# Redesigning a minibinder against a DUF6508 domain-containing protein

The target was a DUF6508 domain-containing protein from Eubacteriales.

Target sequence: MDSAKKIEILKDLLNENSDRESIYYTALEEMGDLKKDYYDYMTTEPISLDKELLRIPDADYELCAALLTAILREDCKCCGTLIRRINNGQVSMLLNKMIELLIKM

Starting minibinder: QIEERLRIFKNLKAIRKFIKAFEEFMDEVDENDGSISSEVEKKYTNKPSNKKYRQLMDNIFFDFKMEGNDGTLKEYREALYKVEKRLKKQ

Here is the predicted structure of the unmutated complex.
Amino acid sequence: MDSAKKIEILKDLLNENSDRESIYYTALEEMGDLKKDYYDYMTTEPISLDKELLRIPDADYELCAALLTAILREDCKCCGTLIRRINNGQVSMLLNKMIELLIKM
Amino acid sequence: QIEERLRIFKNLKAIRKFIKAFEEFMDEVDENDGSISSEVEKKYTNKPSNKKYRQLMDNIFFDFKMEGNDGTLKEYREALYKVEKRLKKQ
């Protein structure tokens, strides 16, 4: 999938601002950016997304995809964490970073 | 590939402990008519003491979520017992 199409999908996610995890899984899978191996990108043990998400300003695209995947996996284990990270701006920051990185390509 | 993920098992004790946790999970899924709640997923993802085994458990749940069929769990069960049998011969 080319970068222009990915940017369109990511902008749609930002505009919808959905709290349903299925919307994010579907989008990432369509883009080919759902990271089954997201654990390999993490630097904390146990994984602390509060710490890992501080990496966004310096992240490349692959790390951003892994971080978004990690948020979705967190929500599967702890109900309400996706909504919390949407409300505190972390999800939008990540989506905007992904768009920024695709534009630079 | 399931077989590639199972390379982390180097001895019989480790894989038998994992299989025990996996079978307990399978029993809870069966008792809940095939659904996996967030509480069950958290419980069994965190049950192994070792990072590699927690990661494997999460991979199993992730594959099950994405494929949406009972065959995924059966494939993992079969693969685990195959590795256990191989390690038993050593």
């Amino acid at each position: 999938m080319d970068s222009a199409k990915k940017i369109e999908i990511l902008k749609d996610l930002l505009n919808e601002n959905s709290d349903r995890e299925s919307i994010y899984y579907t989008a990432l899978e369509e883009m080919g950016d759902l990271k089954k191996d997201y654990y390999d990108y993490m630097t904390t043990e146990p994984i602390s997304l509060d710490k890992e998400l501080l990496r966004i300003p310096d992240a490349d695209y692959e790390l951003c995809a892994a971080l978004l995947t990690a948020i979705l996996r967190e929500d599967c284990k702890c109900c309400g964490t996706l909504i919390r990270r949407i409300n505190n701006g972390q999800v939008s920051m990540l989506l905007n970073k992904m768009i920024e990185l695709l534009i630079k390509m | 590939q399931i077989e590639e993920r199972l390379r982390i098992f180097k001895n019989l004790k480790a894989i038998r402990k994992f299989i025990k946790a996996f079978e307990e999970f399978m029993d809870e899924v069966d008792e809940n008519d095939g659904s996996i709640s967030s509480e069950v997923e958290k419980k069994y993802t965190n049950k192994p003491s070792n990072k590699k085994y927690r990661q494997l458990m999460d991979n199993i749940f992730f594959d099950f979520k994405m494929e949406g069929n009972d065959g995924t769990l059966k494939e993992y069960r079969e693969a685990l017992y195959k590795v256990e049998k191989r390690l038993k011969k050593q």

Every structure and every effect on binding described here came from a computational prediction, with none measured in the laboratory.

## Step 1: S38A, F61Q, F62R, K65R

With S38A, F61Q, F62R and K65R, predicted affinity was far lower, and the starting sequence remained the working design. Binder F62, on helix 4, had nestled among target Y25, L34, K36, Y38, T69 and R73, while binder K65 paired with target E21. Binder S38 and F61 had lain against target K77 and, marginally, R73. The variant could not be placed reliably, perhaps because an arginine at 62 would face positively charged neighbors.

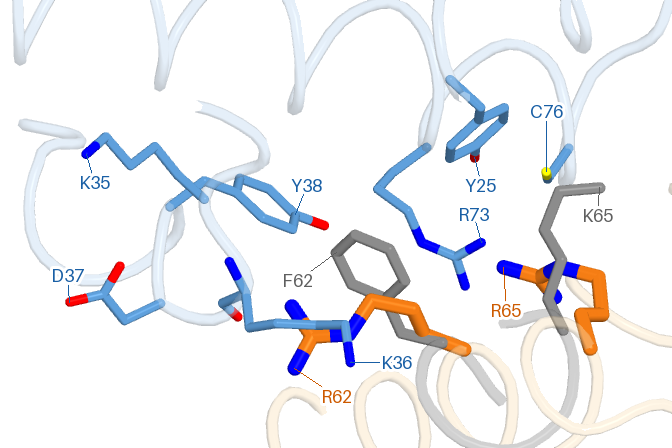
F62R and K65R overlaid on the earlier pose near target Y25, K36, R73 and C76, with old side chains gray, new ones orange and target residues blue. Throughout, dashed lines are the polar contacts of just the one model drawn; the text goes by what most predictions agree on, which may be fewer bonds.

## Step 2: I15L, K43Y, F62H, M66R

Predicted affinity was higher with I15L, K43Y, F62H and M66R, and this became the working design. Binder positions 15 and 43 had no persistent target contact before or after. The smaller H62 still rested on target Y25 and R73, while R66 exchanged methionine's packing on target Y25 and L34 for a salt bridge with E29.

Elsewhere, binder K51 moved from target E45 to Y39, binder R5 came close to the similarly charged target K36, and binder E41 and K65 lost their salt bridges. The new pairing with target E29 plausibly helped, though the replacements were not separated.

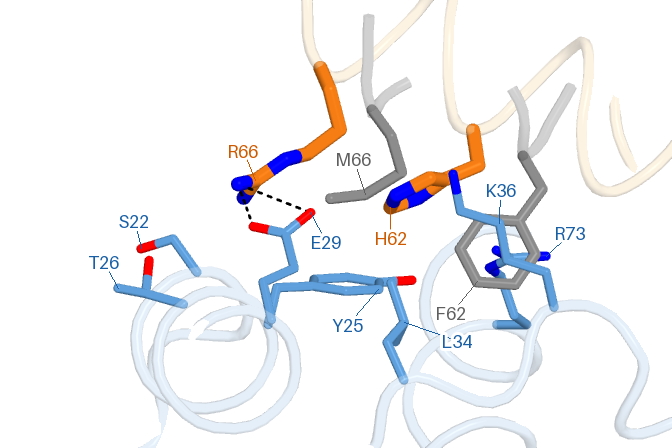
F62H and M66R beside target Y25, E29, L34 and R73.

## Step 3: R5E, Q55V, N59W, H62D

Together, R5E, Q55V, N59W and H62D gave much lower predicted affinity and were dropped. Binder Q55 had hydrogen-bonded to the backbone of target K36, Y38 and Y39, and binder N59 to the K36 backbone and R73. Valine has no polar group to offer, and tryptophan is far bulkier than asparagine. Those changes, with the loss of the binder's H62 ring, may explain why no dependable pose emerged.

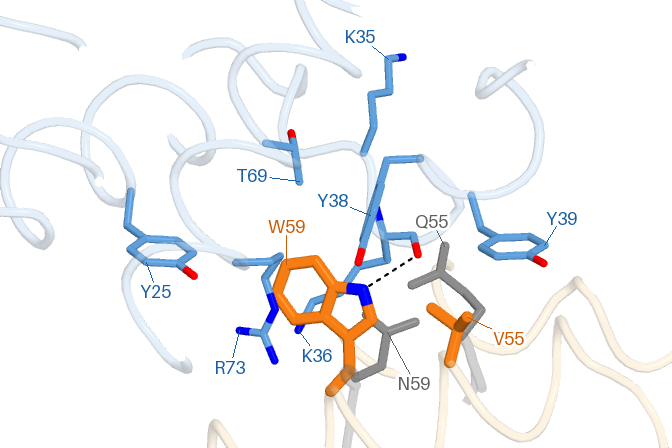
Q55V and N59W near target K36, Y38, Y39 and R73.

## Step 4: R5A, K51F, K65R, R66E

The combination R5A, K51F, K65R and R66E was discarded, its predicted affinity far lower and its placement uncertain. Binder K51 had donated hydrogen bonds to the backbone of target Y39 and M42, which a phenyl ring cannot do. R66E also reversed the charge facing target E29, so there was more than one likely culprit.

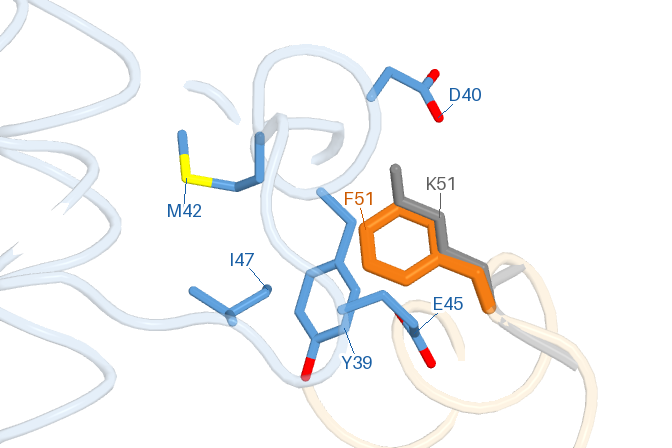
K51F overlaid on the earlier pose near target Y39, M42 and E45.

## Step 5: R66E

R66E alone left predicted affinity far lower, and the arginine stayed. The binder's salt bridge with target E29 was no longer possible, and the model found no convincing arrangement. Repulsion between carboxylates was the natural inference, since the neutral methionine of the starting design had been tolerated here.

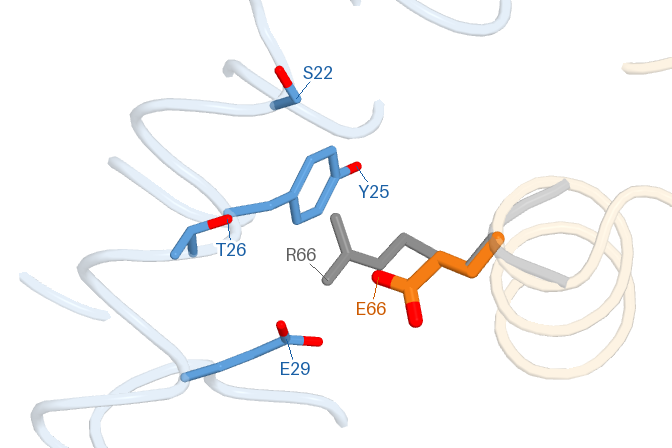
R66E overlaid on the earlier pose near target Y25, T26 and E29.

## Step 6: R5Y, Q55R, N59R, R66P

Predicted affinity was much lower for R5Y, Q55R, N59R and R66P, none of which was kept. Long, positive side chains replaced the binder amides that had bonded around target K36 and R73. Proline removed the partner of target E29 and could also have distorted helix 4. Any of these might have accounted for the unresolved pose.

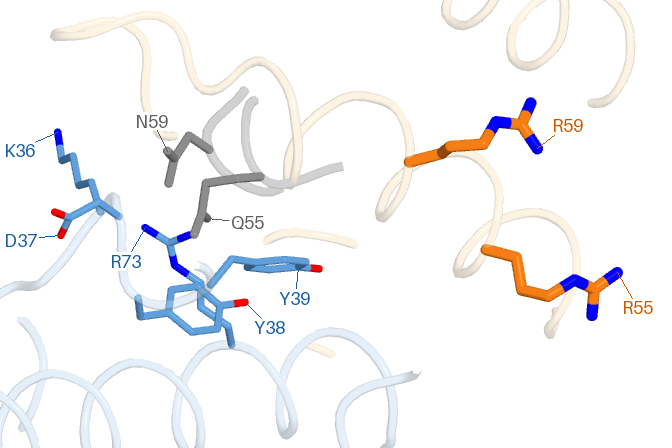
Q55R and N59R overlaid on the earlier pose near target K36, Y38, Y39 and R73.

## Step 7: K51Y, R54H, H62V, K65L

K51Y, R54H, H62V and K65L produced far lower predicted affinity and were set aside. The binder gave up the lysine that bonded to the backbone of target Y39 and M42, the arginine paired with target E45, and the ring against target Y25 and R73. Binder K65 had only grazed target C76. With no trustworthy new structure, these losses could not be weighed separately.

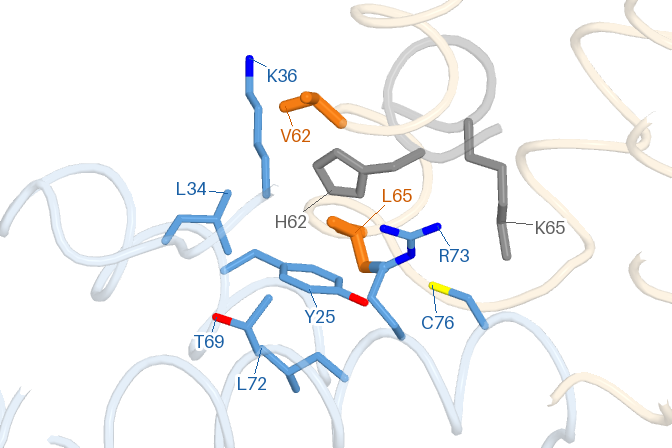
H62V and K65L near target Y25, R73 and C76.

## Step 8: K42F, K52Y, R54T, D58V

The variant carrying K42F, K52Y, R54T and D58V had much lower predicted affinity and went no further. Binder D58 had hydrogen-bonded to target Y38 and formed salt bridges with R73 and K77. Valine would leave those groups without their partner, and threonine at 54 could not preserve the salt bridge to target E45. Lost charge pairing probably contributed to the poorly defined complex.

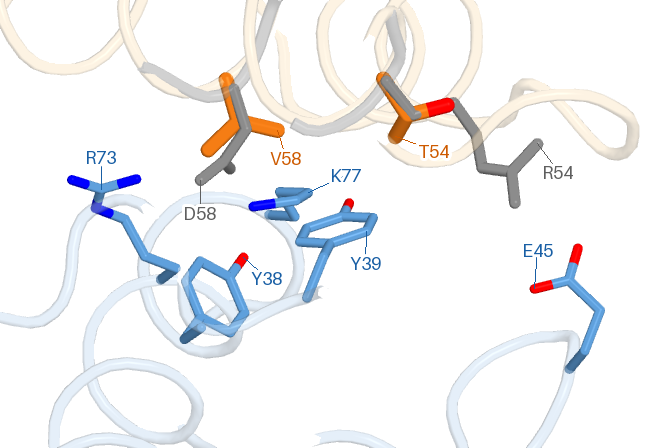
D58V and R54T overlaid on the earlier pose near target Y38, E45, R73 and K77.

## Step 9: E39P, E41Q, R54H, H62F

After E39P, E41Q, R54H and H62F, predicted affinity was again far lower, leaving the working design unchanged. No clear binding mode remained. Phenylalanine at 62 had been accommodated in the starting design, so I would suspect the proline in binder helix 3, or the loss of the arginine facing target E45, at least as much.

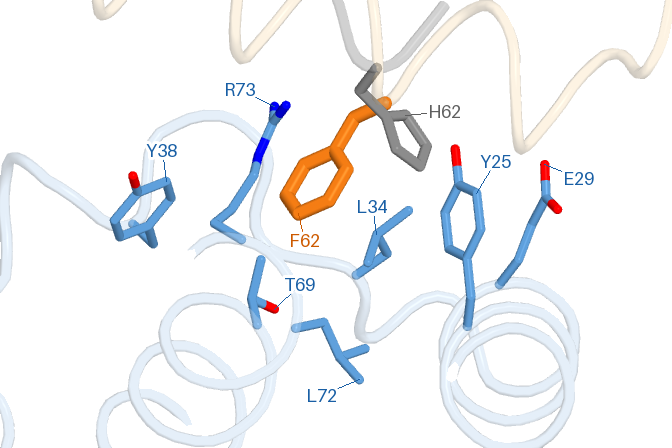
H62F among target Y25, L34, Y38 and R73.

## Step 10: R5P, K52R, N59S, R66T

R5P, K52R, N59S and R66T were not retained, as predicted affinity was far lower. Serine may have been too short to link the target's K36 backbone and R73 as binder N59 had, and threonine at 66 offered target E29 no charge. Proline might also have disturbed helix 1. The modelled complex was too uncertain to distinguish these possibilities.

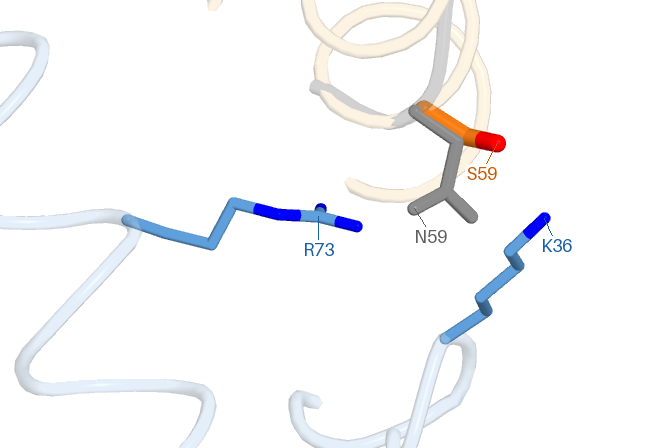
N59S overlaid on the earlier pose near target K36 and R73.

## Step 11: K42V

With K42V, predicted affinity was higher, and the valine entered the working design. The binder's lysine on helix 3 had lain against target K77 and C78, whereas valine touched only K77. Removing a positive charge beside a target lysine, while keeping nonpolar contact, probably helped.

The surroundings adjusted too. Binder H62 gained a hydrogen bond to target Y25 and packing on C76, and binder K65 bonded to the C76 backbone, while binder S38 and E41 lost contacts in that region.

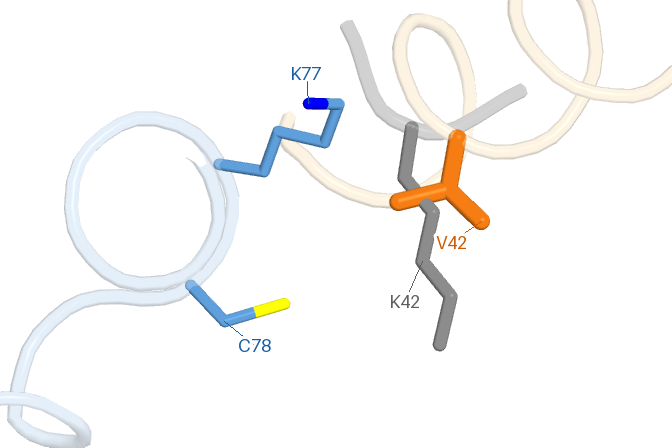
K42V beside target K77 and C78.

## Step 12: K65W

Predicted affinity was far lower with K65W, so the lysine was retained. Binder K65 had leaned on target C76 and hydrogen-bonded to its backbone, and the variant never settled into a credible pose. Earlier designs had managed without that bond, so the bulk of the indole or the loss of charge may have mattered more.

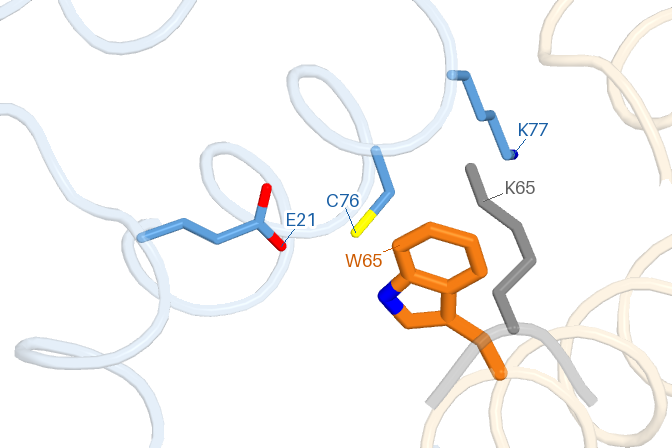
K65W near target E21, C76 and K77.

## Step 13: E41D, K51W, D58A, H62W

The set E41D, K51W, D58A and H62W showed much lower predicted affinity and was abandoned. Alanine removed the binder carboxylate paired with target R73 and K77. The tryptophans replaced binder K51 and H62, which had hydrogen-bonded around target Y39 and to Y25, respectively. Crowding and lost polar contacts were both reasonable explanations for the indeterminate pose.

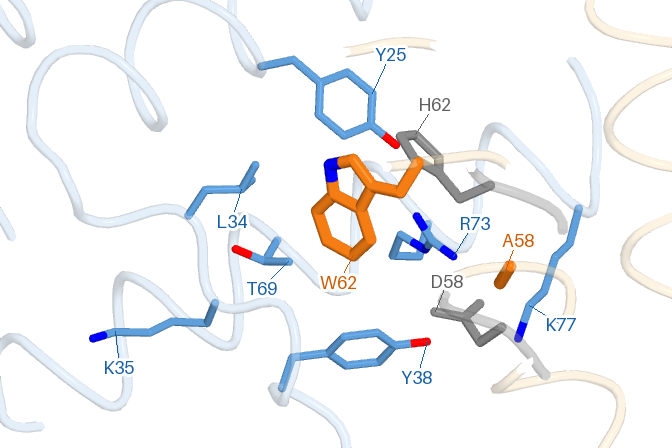
H62W and D58A near target Y25, Y38, R73 and K77.

## Step 14: E31K, T45I, K51R, R54A

For E31K, T45I, K51R and R54A, predicted affinity was lower, and the working design stood. Binder position 31 stayed clear of the target, and I45 packed on target K77 as threonine had. Binder R51 kept the lysine's backbone hydrogen bonds and reached further, bonding to the backbone of target T44 and packing on I47.

However, binder A54 kept its contact with target Y39 but lost the salt bridge to E45, and binder K65 no longer packed on target C76. The missing salt bridge may have outweighed the gains.

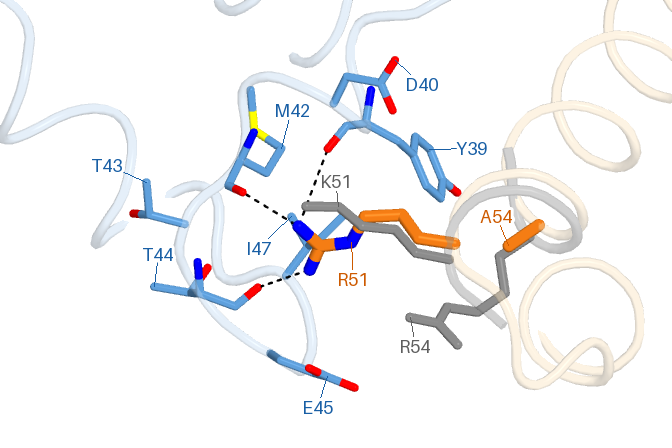
K51R and R54A near target Y39, M42, T44, E45 and I47.

## Step 15: E41Q, Q55E, D58Y, H62F

Far lower predicted affinity followed E41Q, Q55E, D58Y and H62F, and they were rejected. Glutamate resembles binder Q55 in shape but lacks its donor group for target backbone carbonyls. Tyrosine at 58 removed the charge facing target R73 and K77, and phenylalanine at 62 could not hydrogen-bond to target Y25. The variant had no well-defined position on the target.

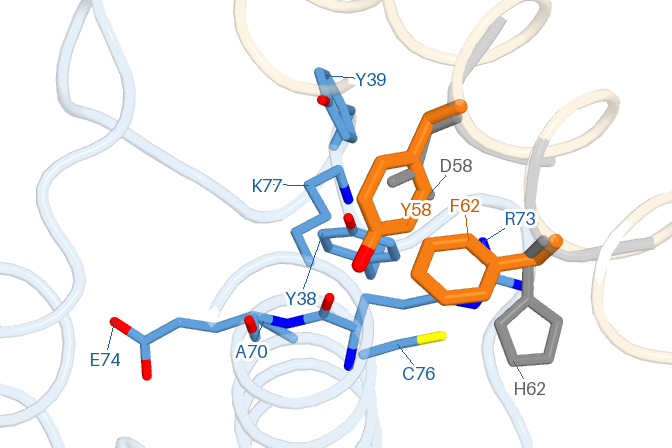
H62F and D58Y overlaid on the earlier pose near target Y38, R73, C76 and K77.

## Step 16: Q55M

On its own, Q55M gave far lower predicted affinity, and the glutamine stayed. Binder Q55 had fitted against the target loop and helix from K36 to Y39, hydrogen-bonding to the backbone. Methionine is similar in length, yet no reliable complex was modelled. This suggested that the amide's hydrogen bonds mattered, beyond simply filling the space.

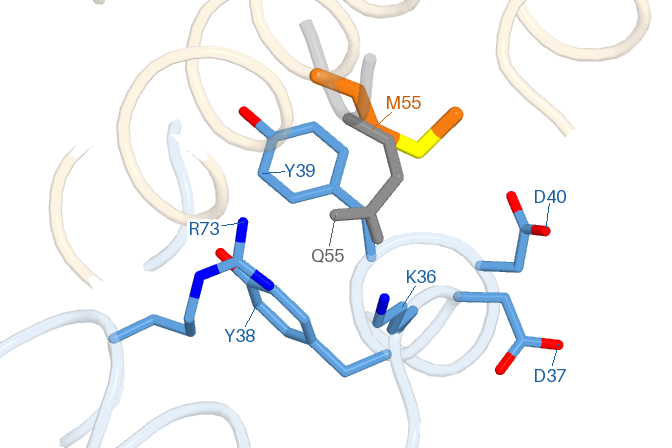
Q55M near target K36, D37, Y38 and Y39.

## Step 17: S38D, K51M, D58T, K65S

Predicted affinity was much lower with S38D, K51M, D58T and K65S, which were not carried forward. Binder positions 51 and 65 lost the amino groups that had bonded to the target backbone, and position 58 lost its charge against target R73 and K77. The new aspartate at 38, where serine had only brushed target K77, did not rescue the pose.

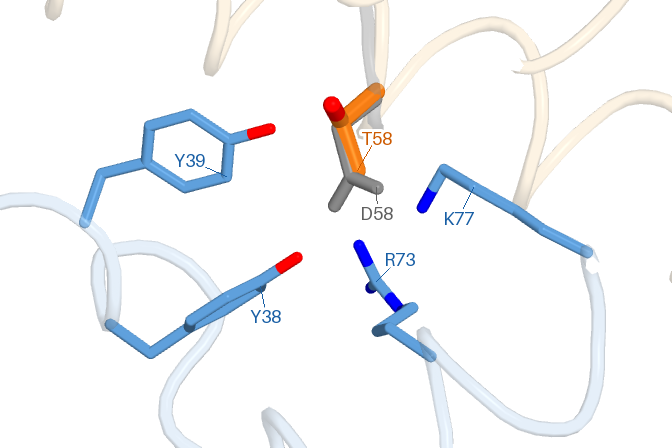
D58T overlaid on the earlier pose near target Y38, Y39, R73 and K77.

## Step 18: R5E, G34N, T45I, K51R

R5E, G34N, T45I and K51R brought higher predicted affinity, and all joined the working design. R5E removed a positive binder charge near target K36 without making a lasting contact, and binder N34 sat in a loop with no steady partner. Binder I45 remained against target K77. Binder R51 bonded to the backbone of target Y39, M42 and T44, packed on Y39 and I47, and formed a salt bridge with E45.

Step 14 had also included T45I and K51R, so the difference lay in keeping binder R54 and E31, adding R5E and G34N, or both. Preserved pairing with target E45 and relieved repulsion near target K36 were plausible contributors.

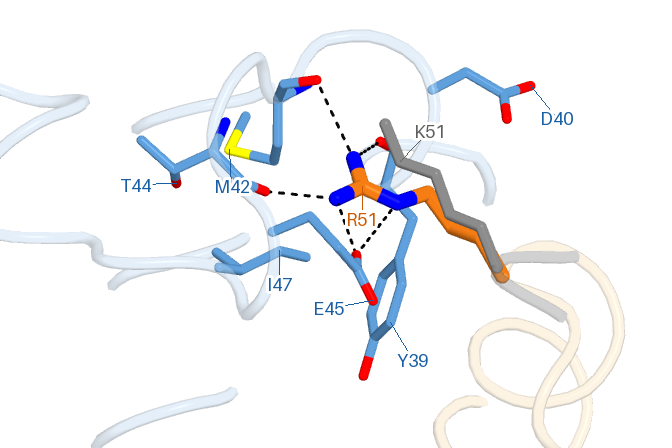
K51R near target Y39, M42, T44, E45 and I47.

## Step 19: S38E, R51Q, N59Q, H62I

With S38E, R51Q, N59Q and H62I, predicted affinity was far lower, and the working design was kept. Glutamine at 51 lacked the reach and charge that had served the target's Y39 to I47 stretch. Binder position 59 grew longer, isoleucine at 62 could not hydrogen-bond to target Y25, and binder S38 lost the hydroxyl bonded to the target's K77 backbone. The uncertain pose could not be pinned on any one replacement.

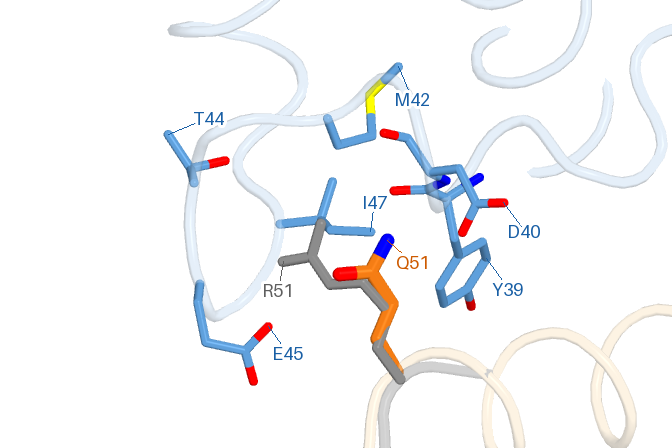
R51Q overlaid on the earlier pose near target Y39, M42, T44, E45 and I47.

## What this target wanted from a binder

The best design came from step 18 and combined R5E, I15L, G34N, K42V, K43Y, T45I, K51R, F62H and M66R. Its predicted affinity was far higher than that of the starting design, and its interface was modelled with confidence.

Final minibinder: QIEEELRIFKNLKALRKFIKAFEEFMDEVDENDNSISSEVEVYYINKPSNRKYRQLMDNIFHDFKREGNDGTLKEYREALYKVEKRLKKQ

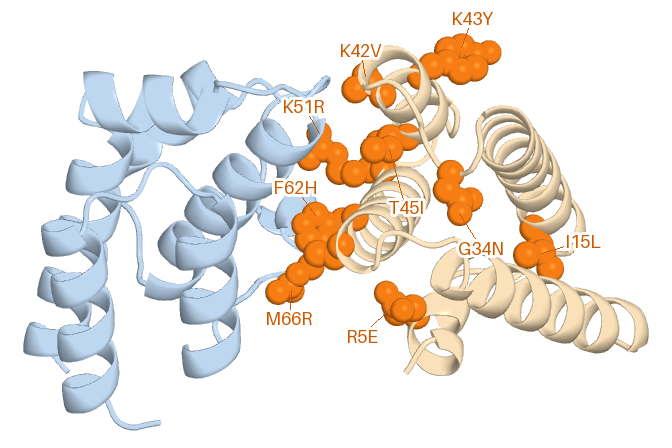
The final complex, with the target pale blue, the binder pale orange and side chains differing from the start shown as orange spheres.

The predictions favored a largely polar face on binder helix 4. At its center, Q55 and N59 offered amides to the target backbone between K36 and Y39, and D58 offered a carboxylate to target Y38, R73 and K77. Toward one end, long positive side chains at binder 51 and 54 suited target Y39 and E45, with binder K52 pairing with target D40. Toward the other, binder H62 packed and hydrogen-bonded at target Y25, binder K65 reached the target's C76 backbone, and binder R66 met target E29. On helix 3, the favored design placed nonpolar V42 and I45 against target K77.

The clearest things to avoid, each predicted from a single replacement, were methionine at binder position 55, tryptophan at 65, glutamate at 66, and lysine rather than valine at 42. Variants that removed binder D58, N59, R54 or the positive charge at 51, or put proline in a helix, also had lower predicted affinity, though always alongside other changes.